# Fitting a nanobody to a bacterial VOC domain protein

How does a binder grip a surface made largely of loops? On this bacterial VOC domain-containing protein, the site mixes glycines and prolines with acidic and aromatic side chains. A binder has to cover the nonpolar parts without leaving charges or backbone groups cut off from water and short of a partner.

Target sequence: MKVIGIDHVQLAMPHGGEYEAREFFVDVLGMEEIRKPAHLAINGGCWFTSGNAHIHCGVEHDFMPAQRAHPALLVDDLPSLVTKLEENGYPFTPGKPLDGYRRGDVSDPFGNRIELMQKV

Starting nanobody: QVQLVESGGGLVQAGGSLRLSCAASGYIDKYKAMGWFRQAPGKEREGVAAMNLRGIFSLYADSVKGRFTISRDKGKNTVYLQMDSLKPEDTATYYCAAMPNLNFNNPHNQWGQGTQVTVSS

This is the structural model for those sequences.
Amino acid sequence: MKVIGIDHVQLAMPHGGEYEAREFFVDVLGMEEIRKPAHLAINGGCWFTSGNAHIHCGVEHDFMPAQRAHPALLVDDLPSLVTKLEENGYPFTPGKPLDGYRRGDVSDPFGNRIELMQKV
Amino acid sequence: QVQLVESGGGLVQAGGSLRLSCAASGYIDKYKAMGWFRQAPGKEREGVAAMNLRGIFSLYADSVKGRFTISRDKGKNTVYLQMDSLKPEDTATYYCAAMPNLNFNNPHNQWGQGTQVTVSS
């Protein structure tokens, strides 16, 4: 028996940050928001999907962004996405080389580190 | 390019209060937050307080929680830092910052020239 995949990755955000999360994950990254089940929606937060990628932004009281922990998201056209990120006020930092990938980091609106990768 | 102008620093006795202000102008559309950093002699610059420009949420360093309050002026790109119950260890140069997001460690944070706060015992 074995792990067969990742169902989702949870990110933390401050209370009231849903608008900023939607701007970043939907409008800039091109993901789609999906509705949380009603019994979970009372806790705030929002869920996003694109293909097999699922990101859950959950409210954390006393929120601080993690310094090292992050998801790595596969993207289809990293150079074009980088242009869009920069135009929307999300500076991109190129990553150290990894054979077979273009990659680098962006911070979400709350300072969570998000790695973006394109298979080449 | 963004310009940041800090004011309100000075000398104050321990237990006293100061209010810093920072006006941002120029190209600010790349920045979703503003905040304050400080640097004491011989130490690294550290984040103190930050808030998103919608005014909905803020972050504070543990060392200043309950004593410092960040706020903003809705009609301007101006943020304030109300510093109460000041201690000698709060002595530092305080820098206003334009921040892409609410992360004190973002390498793209931009700082002003700074204003000196000195707290005498």

All structures and binding outcomes here come from computational prediction, with nothing measured in the lab. Residues are numbered sequentially along each chain, not by an antibody scheme, and CDR1 to CDR3 are the nanobody's binding loops. Each variant is built on and compared with the baseline, the best design so far.

1. Computed for L59W with P100E: weaker binding to the target. In the baseline, Leu59 in CDR2 rests against target Phe63 and Met64, and Pro100 in CDR3 against target Pro91. The variant cannot be placed reliably. Extra bulk at one nonpolar contact or a charge at the other could be responsible.

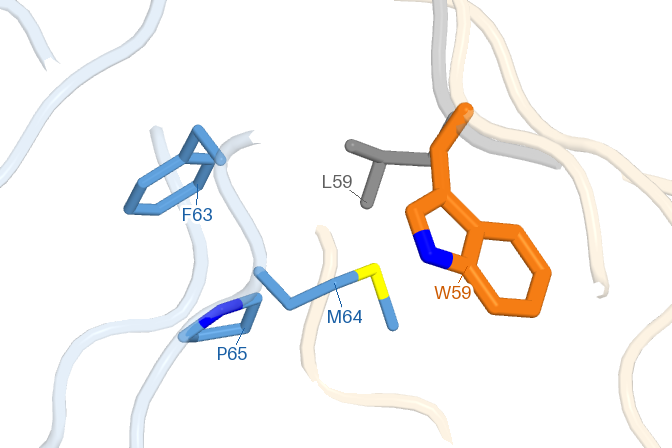
L59W overlaid on the baseline pose near target Phe63, Met64 and Pro65, with the old side chain gray, the new one orange and target residues blue. In every panel, a dashed line is a polar contact in that particular model; the text follows the consensus of the predictions, so the two can differ.

2. The variant with L59P and N103F has lower predicted affinity than the baseline. It replaces the same leucine, along with a CDR3 asparagine that hydrogen bonds to the backbone of target Gly111. Its binding position is uncertain, but proline may distort CDR2, and a phenylalanine side chain cannot make that bond.

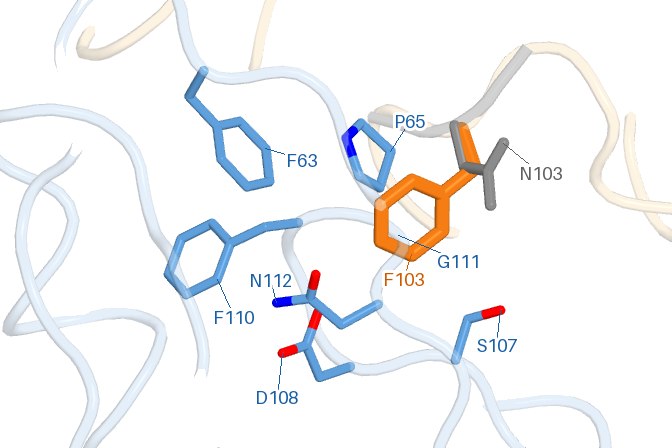
N103F overlaid on the baseline pose, near target Phe63, Pro65, Phe110 and Gly111.

3. The binder is altered by N52S and N101S, and its predicted grip loosens. Asn52 in CDR2 hydrogen bonds to target Glu20, and Asn101 in CDR3 to the backbone of target Asp108. Serine may be too short for these jobs, though with no dependable structure and both changed together, neither can be singled out.

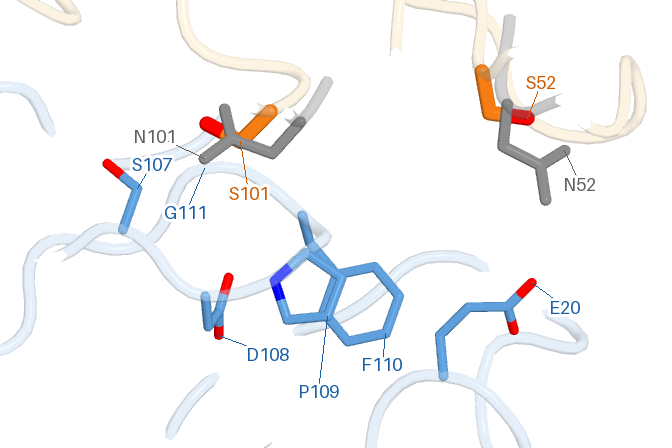
N52S and N101S, with target Glu20 and the stretch from Ser107 to Gly111.

4. The expected effect of K30R on affinity is negligible. Lys30 in CDR1 only grazes target Glu86 and Gly89, and arginine finds no lasting partner. A backbone hydrogen bond between binder Leu102 and target Pro109 also disappears, at no evident cost. The baseline keeps its lysine.

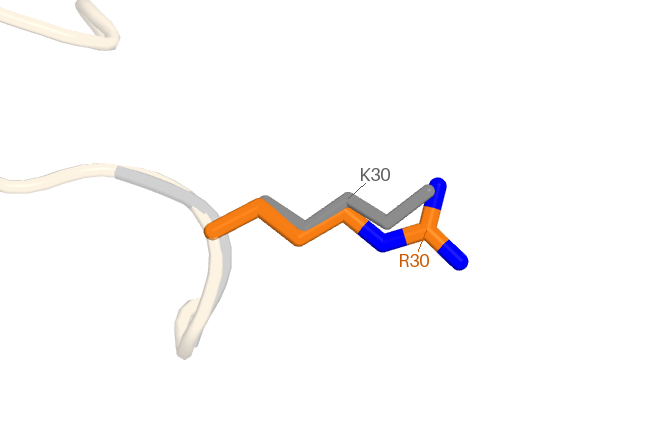
K30R with the old binder overlaid on the new pose, and no target residue close enough to draw.

5. By the model's reckoning, N101R makes a weaker binder than the baseline. Binder Asn101 lies against target Pro109 while bonding to the neighbouring backbone. No trustworthy arrangement emerges for the variant, but arginine is plausibly too long for such close quarters.

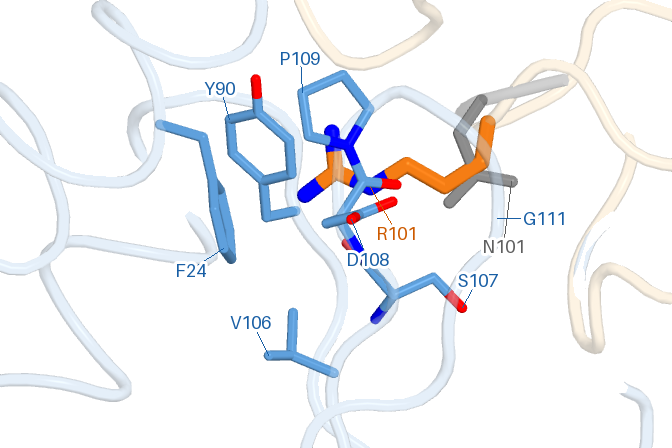
N101R overlaid on the baseline pose, near target Phe24, Tyr90 and Val106 to Pro109.

6. Computed for I56T: tighter binding. Ile56 in CDR2 leans on target Gly16, whereas threonine hydrogen bonds to target Glu20, suggesting that a hydroxyl suits this acidic edge. Elsewhere, binder Phe57 reaches target Gly17, and the nanobody's framework Lys65 forms a salt bridge with target Asp62. Binder Leu102 gains contact with target Phe110 but loses its backbone bond to target Pro109. I56T joins the baseline.

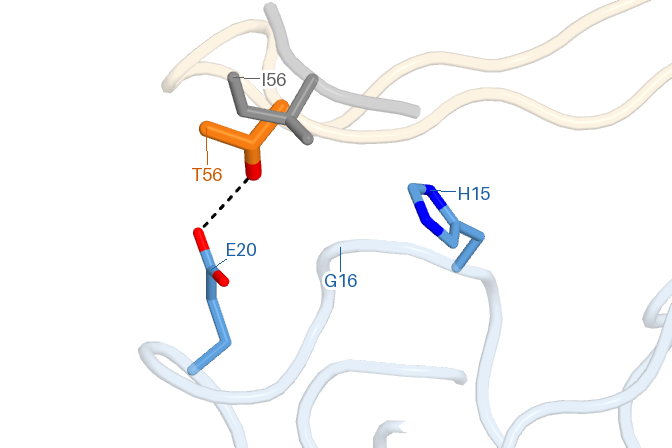
I56T beside target His15, Gly16 and Glu20.

7. For the variant with F57M and F104Y, predicted affinity is lower than the baseline's. Phe57 in CDR2 covers target Pro14, Gly17, Glu20 and Phe110, while Phe104 in CDR3 touches target Met64. The model cannot settle on a placement for the variant, so the cost could lie in methionine's flexibility, tyrosine's added hydroxyl, or both.

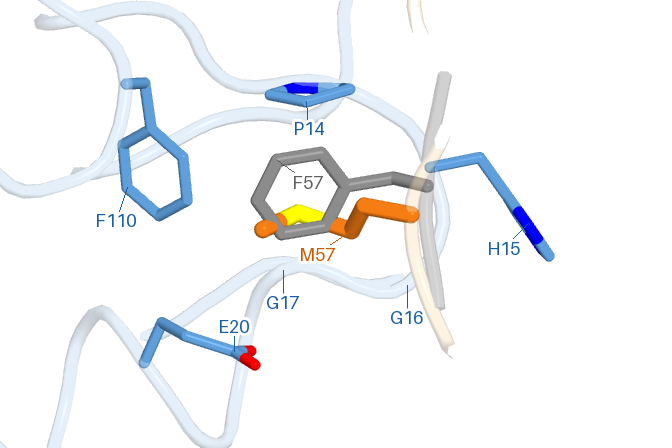
F57M among target Pro14 to Gly17, Glu20 and Phe110.

8. The binder is altered by F57I and P100F, and its predicted grip tightens greatly. Of the old ring's contacts, binder Ile57 keeps only target Pro14. Binder Pro100 has no stable contact in this baseline, but Phe100 lies across target Gly89 and Pro91. Binder Lys30 also meets that glycine, and Leu102 regains its backbone bond to target Pro109. Glycine and proline make a plausible seat for an aromatic ring, although this variant cannot divide the credit. Both substitutions are carried forward.

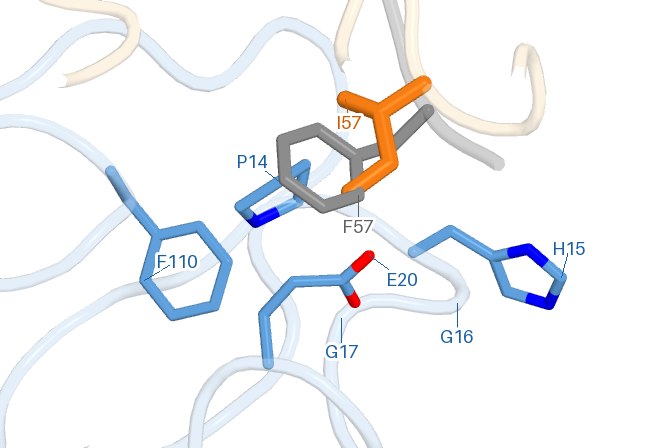
F57I among target Pro14 to Gly17, Glu20 and Phe110.

9. The predicted effect of R54I on affinity is detrimental. Arg54 in CDR2 lies along target Tyr19 and forms a salt bridge with target Glu20, while isoleucine merely touches the glutamate. New contacts from binder Lys32 to target Gly89 and from binder Ile57 to target Phe110 apparently do not compensate.

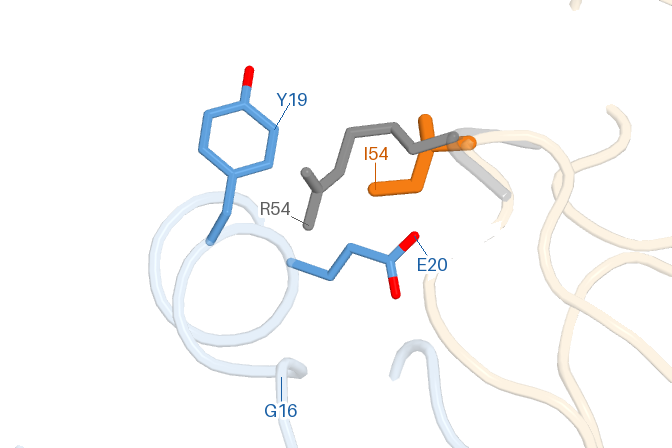
R54I beside target Gly16, Tyr19 and Glu20.

10. By the model's reckoning, T56R makes a far weaker binder. Binder Thr56 by now only brushes target Glu20, and the new arginine holds on to nothing. Nearby, binder Arg54 loses both its contact with target Tyr19 and its salt bridge. The added bulk and positive charge may push this neighbour out of place.

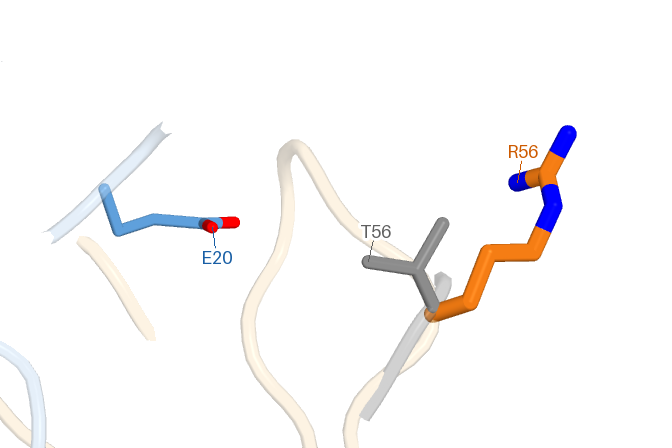
T56R near target Glu20.

11. Computed for R54K: weaker binding. Lysine keeps the contact with target Tyr19 and the salt bridge to Glu20, and even pairs with target Glu23. The contacts do not explain the loss. Taken with R54I, it suggests that arginine's flat, charged head supplies something charge alone cannot.

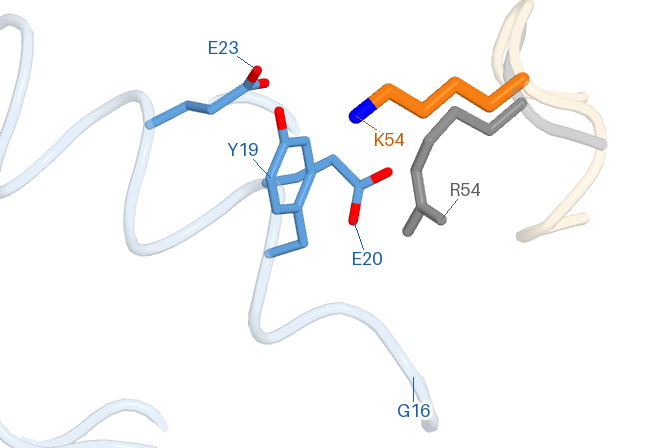
R54K beside target Gly16, Tyr19, Glu20 and Glu23.

12. Variant N101L has much lower predicted affinity than the baseline. Binder Asn101 now sits against target Pro109 and Gly111, whereas leucine meets target Ser107 and Pro109. Despite some gains elsewhere, binder Lys30, Leu59 and Phe100 let go of target Gly89, Phe63 and Pro91, respectively. A bulkier, nonpolar side chain here seems to shift the whole interface.

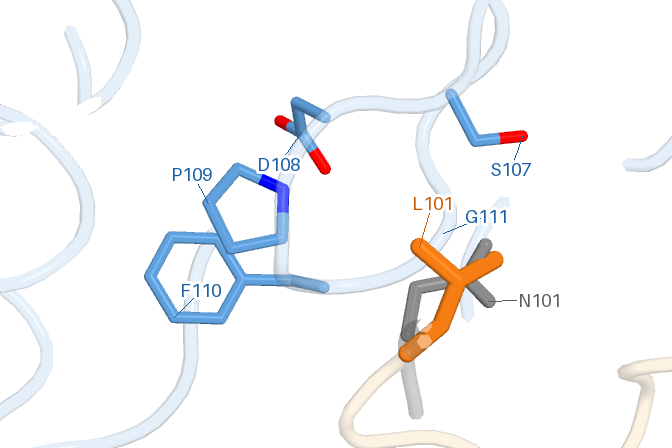
N101L against target Ser107 to Gly111.

13. The binder is altered by N105Q, and its predicted grip stays about as it was. Either amide at this CDR3 position makes only glancing contact with target Gln67, so the extra length appears to add little. The asparagine stays.

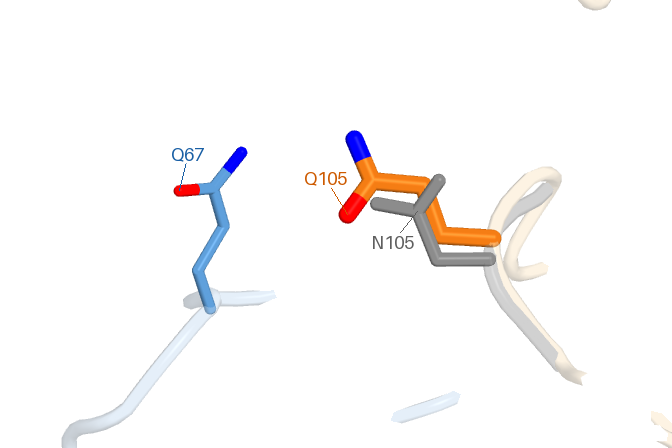
N105Q near target Gln67.

14. The modelled effect of F100M on affinity is unfavourable. Methionine still reaches target Pro91 but not Gly89, which binder Lys30 also releases. This single substitution supports the idea that a broad, rigid ring spans the patch better than a flexible chain.

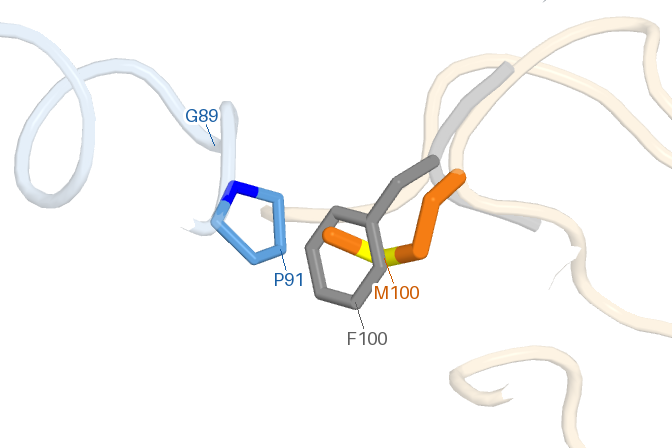
F100M over target Gly89 and Pro91.

15. By the model's reckoning, N106D makes a stronger binder than the baseline. Asn106 in CDR3 has no persistent partner, and aspartate just skims target Ser107, while binder Lys32 gains contact with target Gly89. These small changes do not clearly explain the gain, which may come indirectly through loop shape or charge. N106D joins the baseline.

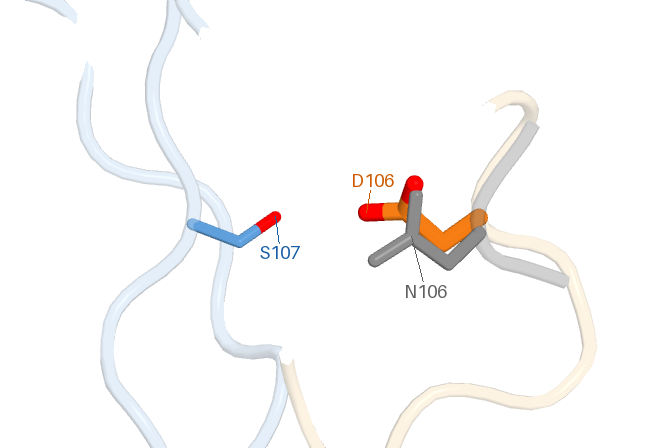
N106D near target Ser107.

16. Computed for H108F: essentially unaltered binding. Histidine and phenylalanine at this CDR3 position both rest on target Pro91, suggesting that either ring will serve. The baseline retains histidine.

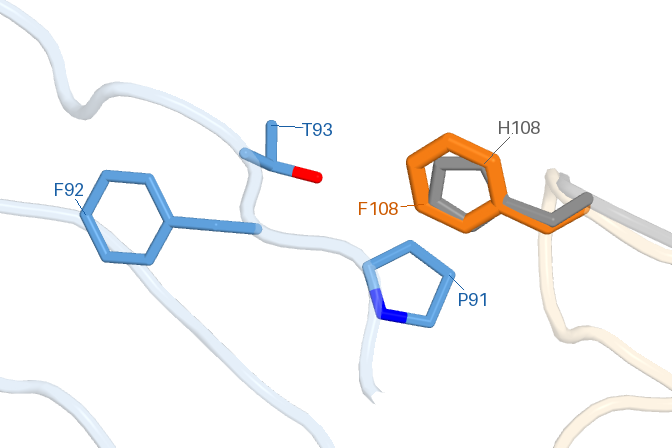
H108F beside target Pro91, Phe92 and Thr93.

17. Variant N101K falls far below the baseline in predicted affinity. Lysine trades the asparagine's contacts with target Pro109 and Gly111 for a hydrogen bond to target Ser107. Binder Asn103 gains a bond to the target backbone, but binder Lys32, Leu59 and Leu102 lose their packing against target Gly89, Phe63 and Phe110, respectively. As with leucine, a poor local fit appears to spread.

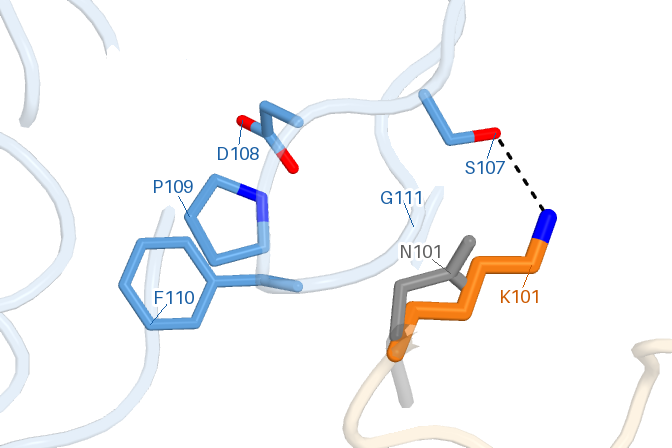
N101K against target Ser107 to Gly111.

18. The binder is altered by K32W, and its predicted grip loosens. Lys32 in CDR1 hydrogen bonds to the backbone of target Asn88 and lies against target Gly89 and Tyr90. Tryptophan preserves all this and adds a bond to the glycine's backbone, but binder Lys30 loses contact there. Crowding or the missing charge may be the cause, though the contacts leave it open.

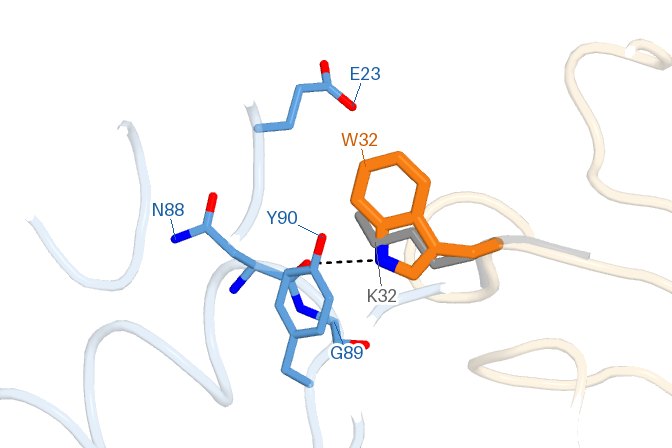
K32W beside target Glu23, Asn88, Gly89 and Tyr90.

The best design overall carries I56T, F57I, P100F and N106D. It is predicted to bind far better than the starting nanobody, and its interface is modelled with confidence.

Final sequence: QVQLVESGGGLVQAGGSLRLSCAASGYIDKYKAMGWFRQAPGKEREGVAAMNLRGTISLYADSVKGRFTISRDKGKNTVYLQMDSLKPEDTATYYCAAMFNLNFNDPHNQWGQGTQVTVSS

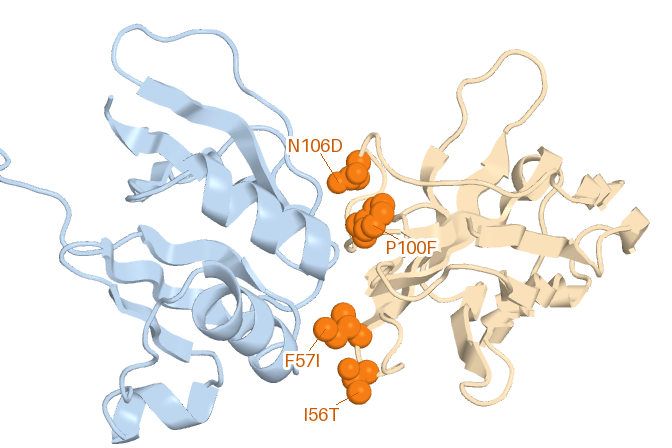
The final complex, with the target pale blue, the binder pale orange and the side chains from I56T, F57I, P100F and N106D as orange spheres.

So what does this target want? Around its Tyr19 and Glu20, the predictions favor a polar set of binder residues: Asn52 for hydrogen bonding, Arg54 for a salt bridge and a small Thr56 alongside. Nonpolar binder side chains cover the neighbouring surface, with Ile57 on target Pro14, Leu59 on target Phe63 and Met64, and Phe104 on the same methionine. At target Gly89 and Pro91, they favor an aromatic ring at binder position 100, flanked by Lys32 and a ring at 108. Along target Pro109 to Gly111, the preferred fit is a compact binder Asn101, with Leu102 and Asn103 bonding to the target backbone.

The predictions argue most strongly against larger side chains at binder position 101 and arginine at 56, and also against the tested replacements for Arg54, Phe100 and Lys32. An extra hydrogen bond or salt bridge does not ensure better predicted binding, so check what each substitution does to the rest of the interface.